Q: The surface in question is one face of a DNA-binding protein from the archaeon Thermosphaera aggregans. It is made of helix surfaces and a short loop, with many acidic side chains set among smaller apolar patches. The binder is an antibody Fv, with heavy chain H: and light chain L:, each numbered sequentially along the chain shown.
Target sequence: MEKDIEKLKKEIISLIDESTLPVIKEAFYSNPDVEAVMEKLYEQWESNNHAGIPLDYATYEELLLLHKVAKKVVNSPHEELSRSRMRRAMGLPEKTEEKKSGWKRLFKKA
Starting Fv, H: and L: chains: VH: EVQLVESGGSVVQPGRALRLSCAASGITFDEFFKYWVRQAPGKGLEWLGVIMSLADIAYYADSVKGRFTISRDNSKNTLYLQMNSLRIEDTAVYYCAKSIGNSFRRGYYLDVWGQGTTVTVSS VL: QSVLTQPRSVSGSPGQSVTISCTGTSSDIRKRNLHSWYQQHPGKAPKFMIYDVSKRHSGVPDRFSGSKSGNTASLIISGLQAEDEADYYCSSRERILTLVFGGGTQLTVL

Backbone model:
Amino acid sequence: MEKDIEKLKKEIISLIDESTLPVIKEAFYSNPDVEAVMEKLYEQWESNNHAGIPLDYATYEELLLLHKVAKKVVNSPHEELSRSRMRRAMGLPEKTEEKKSGWKRLFKKA
Amino acid sequence: EVQLVESGGSVVQPGRALRLSCAASGITFDEFFKYWVRQAPGKGLEWLGVIMSLADIAYYADSVKGRFTISRDNSKNTLYLQMNSLRIEDTAVYYCAKSIGNSFRRGYYLDVWGQGTTVTVSS
Amino acid sequence: QSVLTQPRSVSGSPGQSVTISCTGTSSDIRKRNLHSWYQQHPGKAPKFMIYDVSKRHSGVPDRFSGSKSGNTASLIISGLQAEDEADYYCSSRERILTLVFGGGTQLTVL
């Protein structure tokens, strides 16, 4: 539903972009599924001449994922960040070849 | 020891469906991006699709989009490939594989592969 | 048809060096350093060898190395041994969340 899509986008922005707690943003953007989806949305937003915001390019299922992670992170930000850091530490070393993208500011609230 | 074991390959007629399984041991599957790749007899490797690390969202090659569905059951540490409307050209060894790391950049590197399961589509 | 082009076959004698090329034509493949290499012996599953263009996976002998120049990645095998006789596949990101394999190169050790 179009109404459900707009509601999800507003809630994600409210929970993450409008949060004053850095740990919430860090925990959200360090989630590997969020990282994958946001990079896809950023590339789509750029290829459309930055029309709208990156969330406008998400499918309904991608919005459900982002919203679910946003709610988990808001409810338990330190636990979620610790879980993300533990999982990264058990994988290959996080070296400088993993470049941060600018998409963390794409909710247009800063 | 990390292991992936595919099962469910068989001989089926065109137009039928088949579900493949990939059981993981020695690792928790929800930490990685998970893949299906196939190899037709005498041919090279063909990427079929990927499912997200934690979410039930999958992306597919154009050749199988709409016919194949990737899913998983984290409680069984198992990945699935549902293949519908099978064609003779779907005859192949089917491999599951996992990404080497849990960051998105490392999601393109497949460090552990199963032994494969053979699907033959024949009249 | 693969967007990553590899020679169909290469050969070398024990102790020599061989190079297997992998040339991509898409903008994403050319611009990004996401190349990886897999070795496949007959009847066996592919084995992960090289990632991030040039990094060796754990347990891969030092005689295997990788590089990239322009739109061509290379797998270099020095000190060629009989057990290196196998098929070799390069892989890279074709588009966000999509992966492509080269057509494969059959290495014969004479």
What does the binder hold on to?

A: The structures and the outcomes are all computed: they express how good each interface is predicted to look, and no experiment stands behind them. In the starting model, H:Phe33 packs on target Pro32 and Ala36. The backbones of H:Ser53, H:Leu54 and H:Ala55 hydrogen-bond to target Asp33, while H:Tyr59 reaches target Lys40 and Glu62. H:Phe104 lies along target Glu35, Ala36 and Glu39, and H:Arg106 packs on target Leu92. From the light chain, L:Arg32 and L:Arg93 form salt bridges with target Glu43, next to L:Ile96 and L:Leu97. This design is the first incumbent.

Q: The first candidate has asparagine in place of H:Phe33, arginine in place of H:Ala55 and asparagine in place of L:Arg93. Phe33 packs on target Pro32 and Ala36, Ala55 packs on target Leu65 as well as bonding to Asp33, and Arg93 pairs with target Glu43. Is it predicted to bind more tightly or more loosely than the incumbent?

A: Far more loosely, by prediction, so the incumbent stays. The model settles on no reliable docked arrangement, so there are no new contacts to read. Losing an aromatic side chain and a positive charge facing a glutamate may both hurt, but the three substitutions can't be separated.

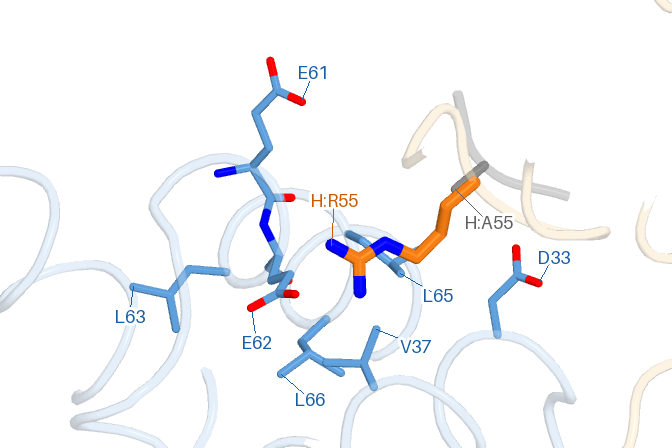
Arginine (orange) in place of H:Ala55 (gray), laid onto the earlier design's pose, with target Asp33, Val37, Glu61, Glu62, Leu63, Leu65 and Leu66 in blue. Here and below, any dashes link polar atoms that lie close in one sampled model; some don't hold up in repeat predictions, and the text doesn't count them.

Q: Next, glycine in place of H:Tyr59, which packs on target Lys40 and hydrogen-bonds to target Glu62. Is the predicted effect on binding increased, decreased or unchanged?

A: Decreased, and by a large margin in the prediction. The incumbent is kept. Again no trustworthy pose emerges. This substitution stands alone, so the loss belongs to it: glycine has no side chain to replace either contact, which is the likely reason.

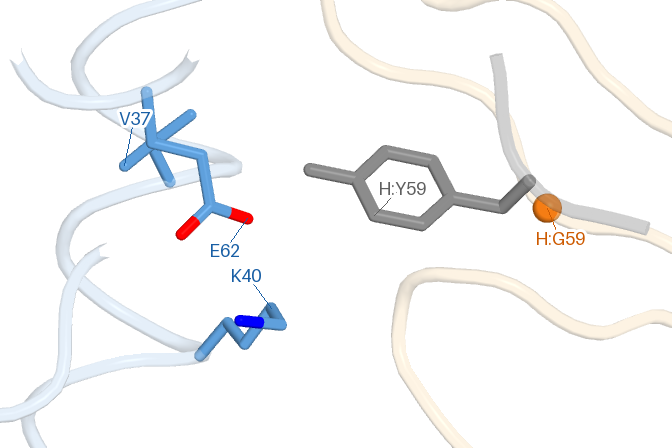
Glycine in place of H:Tyr59, laid onto the earlier design's pose, with target Val37, Lys40 and Glu62.

Q: Consider tyrosine in place of H:Phe33, the residue on target Pro32 and Ala36. Is it predicted to damage binding?

A: It is; predicted binding suffers, plainly though not drastically, and the incumbent remains. The tyrosine side chain hydrogen-bonds to the backbone of target Pro32, but the packing on Pro32 and Ala36 is no longer seen. Nearby, H:Met52 shifts from target Ala36 to Val37, and L:Leu97 from Lys40 to Ala36. A polar hydroxyl probably suits this apolar spot less well than plain phenylalanine.

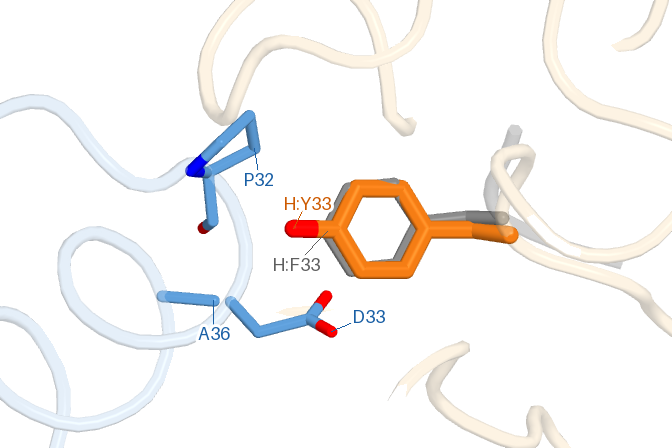
Tyrosine in place of H:Phe33, with target Pro32, Asp33 and Ala36.

Q: A triple candidate: phenylalanine in place of H:Asp30, tryptophan in place of H:Phe33 and lysine in place of L:Asp52. Asp30 only grazes target Arg87, Phe33 has the packing already described, and Asp52 has no steady target contact. Is affinity predicted to improve?

A: No, predicted affinity drops sharply, and the incumbent holds. The model cannot place this variant with confidence. Removing a negative charge near target Arg87 may contribute, but nothing here isolates the cause.

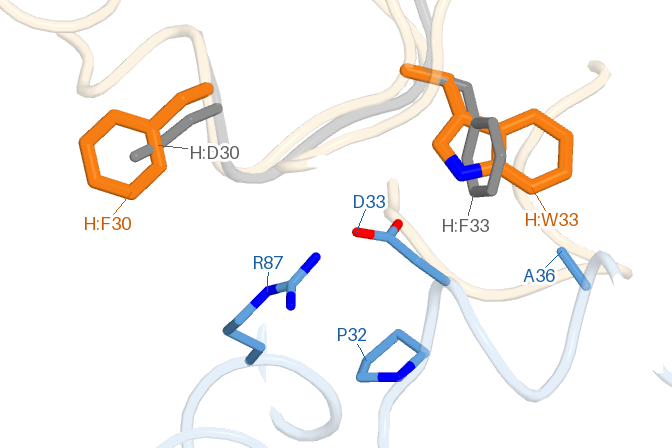
Tryptophan in place of H:Phe33 and phenylalanine in place of H:Asp30, with target Pro32, Asp33, Ala36 and Arg87.

Q: Another triple keeps phenylalanine in place of H:Asp30, and adds methionine in place of H:Phe33 and lysine in place of L:Leu97, which packs on target Lys40. Is it predicted to bind better?

A: No, much worse in the prediction, and the incumbent is unchanged. No dependable binding mode is found. Lysine at L:97 would bring a positive charge towards target Lys40, a plausible handicap, though the blame may lie with any of the three.

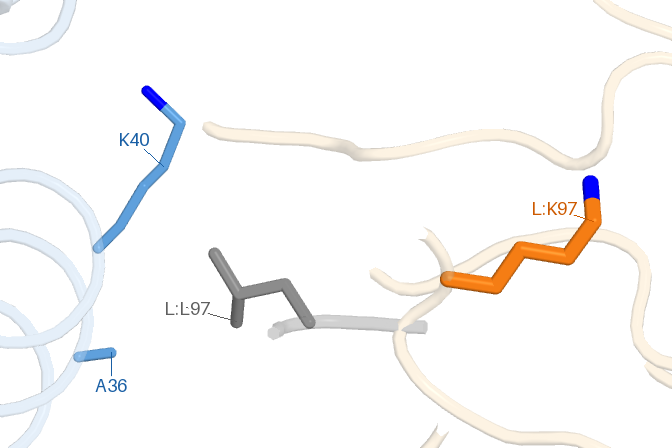
Lysine in place of L:Leu97, laid onto the earlier design's pose, with target Ala36 and Lys40.

Q: Now glutamate in place of H:Ser53, leucine in place of H:Phe104 and glutamine in place of L:Ile96. Ser53 hydrogen-bonds to target Asp33 through its backbone. Phe104 does likewise to target Glu35 and packs on Glu35, Ala36 and Glu39. Ile96 packs on target Glu39, Lys40 and Glu43. Tighter or looser than the incumbent?

A: Much looser, as modelled, so the incumbent carries on. The docked position is too uncertain to list contacts. Glutamate at H:53 would put a negative charge near target Asp33, which may be part of the problem, but the candidate doesn't show which substitution matters most.

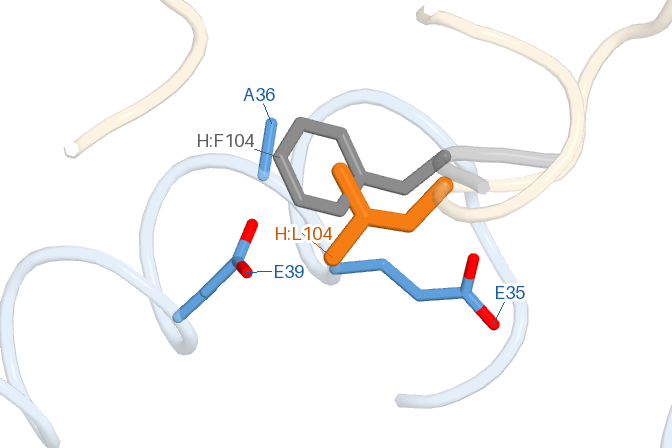
Leucine in place of H:Phe104, with target Glu35, Ala36 and Glu39.

Q: A single substitution, tyrosine in place of H:Ser103. The serine makes only glancing contact with target Glu35, Arg88 and Glu94. How is the effect on binding classified?

A: Decreased, with a large predicted loss. The incumbent stays. The model finds no convincing pose, so contacts can't explain the result directly. The likeliest reading is that tyrosine is too bulky for a place where serine fits.

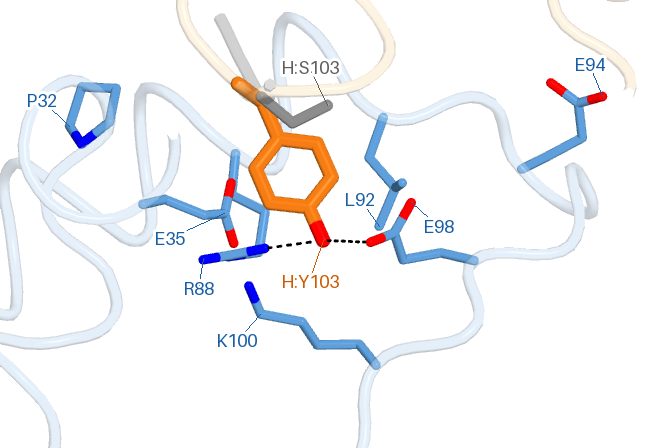
Tyrosine in place of H:Ser103, with target Pro32, Glu35, Arg88, Leu92, Glu94, Glu98 and Lys100.

Q: Take serine in place of H:Ala55, whose backbone hydrogen-bonds to target Asp33 and whose side chain packs on target Leu65. Does this damage binding?

A: It doesn't; predicted binding improves, and this candidate becomes the incumbent. The backbone bond to Asp33 stays and a second hydrogen bond to Asp33 joins it, while the packing on Leu65 drops out. H:Ser53 now packs on target Pro32, though H:Met52 loses Ala36 and H:Arg106 loses its bond to the backbone of Pro93. A small polar side chain probably suits the acidic Asp33.

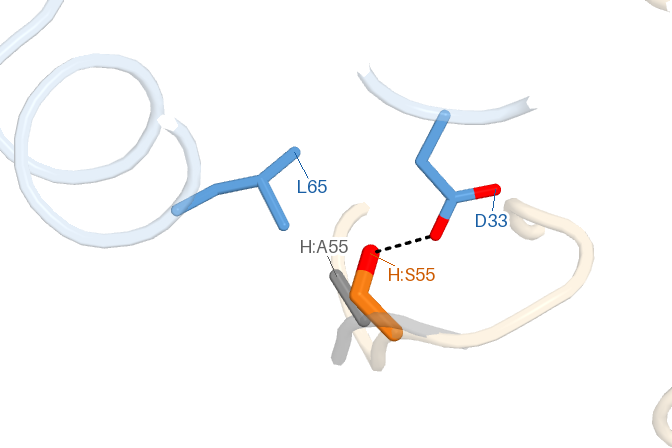
Serine in place of H:Ala55, with target Asp33 and Leu65.

Q: On that new incumbent, serine replaces H:Gly101, methionine replaces H:Phe104 and tyrosine replaces L:Ile96. Gly101 barely meets target Leu92, Phe104 keeps its earlier contacts, and Ile96 now also bonds through its backbone to target Glu43. Does predicted affinity improve?

A: No, predicted affinity is steady, and the incumbent is retained. Met104 still packs on Glu35, Ala36 and Glu39 but lacks the backbone bond to Glu35. Tyr96 keeps Glu39, Lys40 and the backbone bond to Glu43, and Ser101 lightly meets Gly91 and Glu94. Most of the packing survives, which may be why little changes, but gains and losses among the three could also cancel.

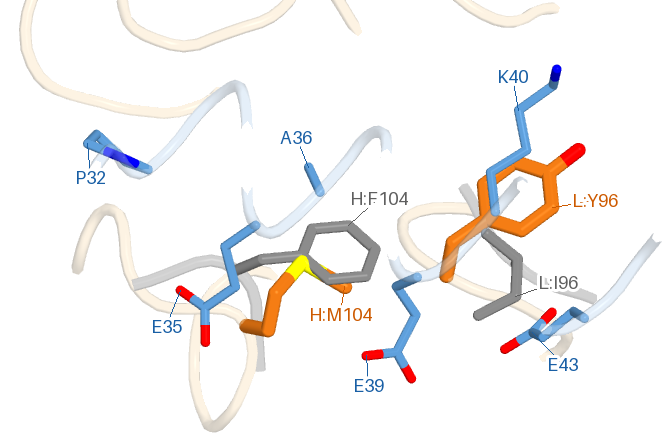
Methionine in place of H:Phe104 and tyrosine in place of L:Ile96, with target Pro32, Glu35, Ala36, Glu39, Lys40 and Glu43.

Q: What about lysine alone in place of H:Phe104, which lies on target Glu35, Ala36 and Glu39? Is it predicted to bind better?

A: No, worse, and the incumbent is not replaced. Lys104 packs only on Glu39, and the backbone bond to Glu35 is gone. H:Phe33 also loses its packing on target Pro32. Positive charge near two glutamates looks attractive, but it probably doesn't repay the lost apolar surface.

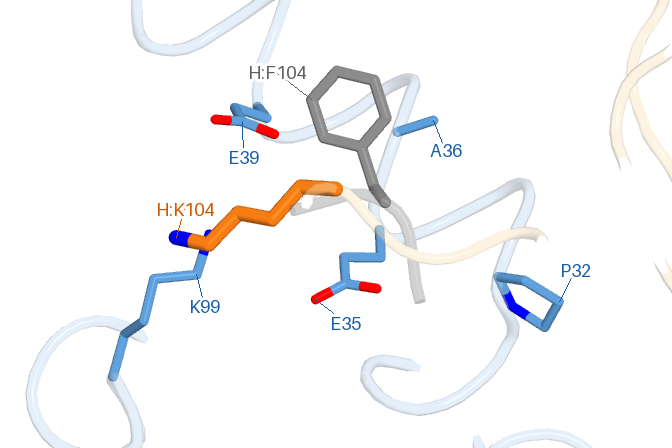
Lysine in place of H:Phe104, with target Pro32, Glu35, Ala36, Glu39 and Lys99.

Q: Next is glutamine in place of L:Tyr51. That tyrosine packs on target Leu92 in the starting design but has no steady target contact in the incumbent. Is the candidate predicted to bind more tightly or more loosely?

A: More loosely, so the incumbent stands. Gln51 makes no steady contact either, and the contacts don't explain the loss.

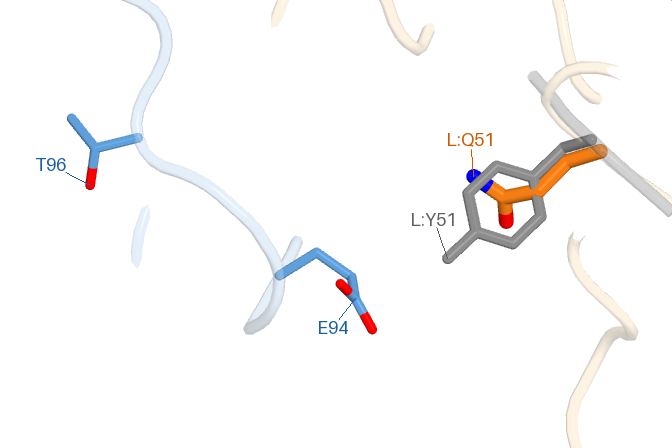
Glutamine in place of L:Tyr51, with target Glu94 and Thr96.

Q: Then threonine in place of L:Ile96, which packs on target Glu39, Lys40 and Glu43 and bonds to Glu43 through its backbone. Increased, decreased or unchanged?

A: Increased, in the prediction, and the candidate becomes the incumbent. Thr96 keeps the packing on Glu39 and Lys40 and the backbone bond to Glu43, and adds another hydrogen bond to Glu43. L:Leu97 also gains packing on target Ala36. A compact polar side chain likely fits this charged patch better than isoleucine.

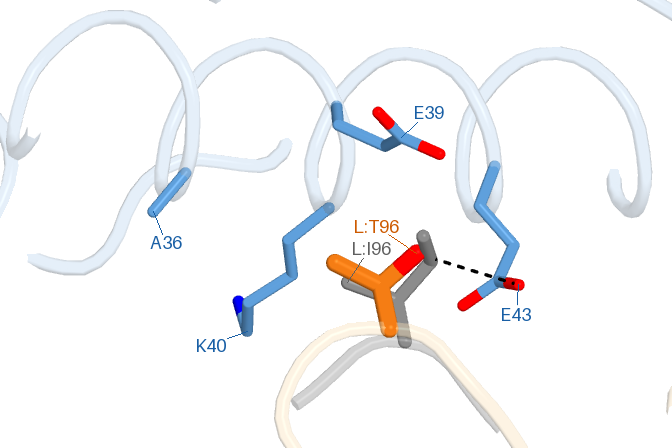
Threonine in place of L:Ile96, with target Ala36, Glu39, Lys40 and Glu43.

Q: Three substitutions follow: leucine in place of H:Ile57, glycine in place of H:Asn102 and tyrosine in place of H:Arg106. Ile57 packs on target Glu61, Glu62 and Leu65. Asn102 packs on target Arg87 and its side chain bonds to that residue's backbone. Arg106 packs on Leu92 and its side chain bonds to the backbone of Pro93. Is binding damaged?

A: It isn't; predicted binding improves, and all three substitutions enter the new incumbent. Leu57 keeps Glu62 and Leu65, Tyr106 keeps Leu92, and Gly102 merely brushes Pro32 and Arg87. H:Ser55 regains packing on Leu65. Several listed contacts disappear, so they don't clearly explain the gain, and no single substitution can claim it.

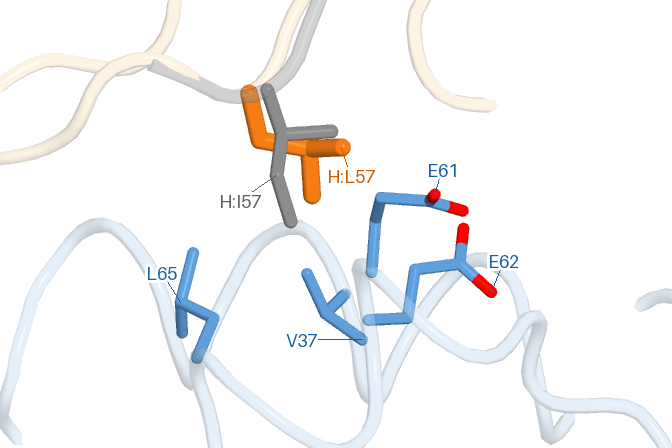
Leucine in place of H:Ile57, with target Val37, Glu61, Glu62 and Leu65.

Q: Phenylalanine in place of H:Gly101 comes next; the glycine only touches target Leu92 lightly. Is affinity predicted to improve?

A: No, it drops, and the incumbent remains. Phe101 packs on Arg87, Arg88, Gly91 and Leu92, yet H:Phe33 loses Pro32, H:Leu54 loses its packing on Asp33 and H:Phe104 loses Ala36. The bulky ring probably gains its own contacts at the expense of better ones.

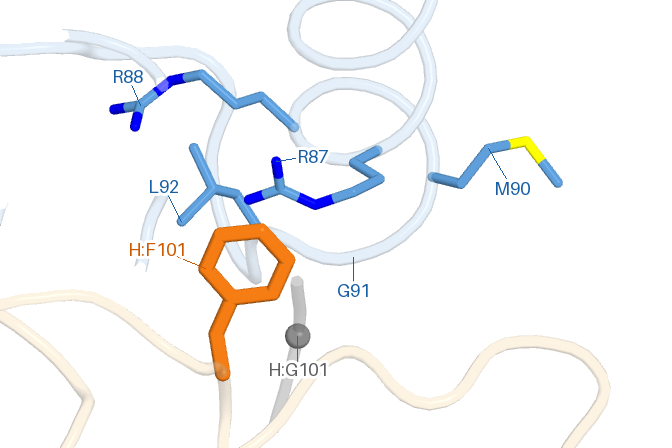
Phenylalanine in place of H:Gly101, with target Arg87, Arg88, Met90, Gly91 and Leu92.

Q: And tryptophan in place of H:Phe33, isoleucine in place of H:Ser103 and tyrosine in place of L:Leu97? Phe33 packs on target Pro32 and Ala36, Ser103 makes slight contact with Pro32, Glu35, Arg88 and Leu92, and Leu97 packs on Ala36 and Lys40. Is this predicted to bind better?

A: No, far worse, and the incumbent is kept. Trp33 packs only on Ala36. Ile103 packs on Pro32, Arg88, Gly91 and Leu92, and Tyr97 keeps its packing while its side chain bonds to the backbones of Ala36 and Val37. Meanwhile H:Ser53 loses Pro32, and H:Leu54 loses its packing on Pro32 and Asp33. Added bulk may disturb that region, but the three effects can't be divided.

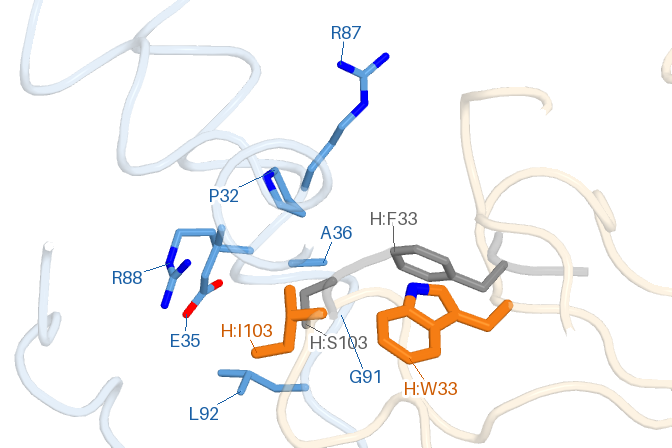
Isoleucine in place of H:Ser103 and tryptophan in place of H:Phe33, with target Pro32, Glu35, Ala36, Arg87, Arg88, Gly91 and Leu92.

Q: Which design stands at the end?

A: The best is the incumbent carrying H:Ser55, L:Thr96, H:Leu57, H:Gly102 and H:Tyr106. It is predicted to bind far better than the starting design, with a confidently modelled interface.
Final Fv, H: and L: chains: VH: EVQLVESGGSVVQPGRALRLSCAASGITFDEFFKYWVRQAPGKGLEWLGVIMSLSDLAYYADSVKGRFTISRDNSKNTLYLQMNSLRIEDTAVYYCAKSIGGSFRYGYYLDVWGQGTTVTVSS VL: QSVLTQPRSVSGSPGQSVTISCTGTSSDIRKRNLHSWYQQHPGKAPKFMIYDVSKRHSGVPDRFSGSKSGNTASLIISGLQAEDEADYYCSSRERTLTLVFGGGTQLTVL

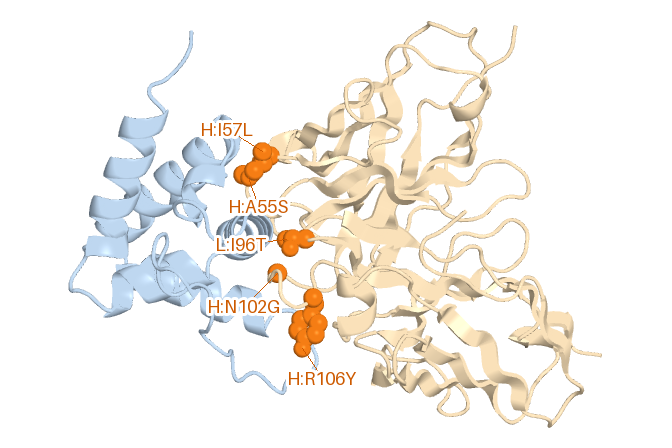
The whole final complex, target pale blue and binder pale orange, with the side chains that differ from the start as orange spheres.

Q: What, then, does this target want from a binder?

A: The predictions favor phenylalanine at H:33 against target Pro32 and Ala36: tyrosine alone weakens it, and asparagine, tryptophan and methionine appear only in losing combinations. They favor tyrosine at H:59, for Lys40 and Glu62, and small, polar serine at H:55, beside Asp33. At H:104 they favor a sizeable apolar side chain over lysine; methionine is tolerated in one mixed candidate, while leucine sits in a losing one.

On the light chain, threonine at L:96 suits Glu39, Lys40 and Glu43. L:Arg93 pairs with Glu39 and Glu43 in the final model, a sensible charge match, though its replacement is tried only alongside others. Leucine at L:97 also looks worth keeping, with the same reservation, and so does L:Tyr51, for reasons the contacts leave open.

What to avoid is bulk at H:101 and H:103, where phenylalanine and tyrosine respectively lose on their own. New contacts are no guarantee of a better prediction if they cost the packing around Pro32, Asp33 and Ala36. The trio at H:57, H:102 and H:106 is favored only as a set.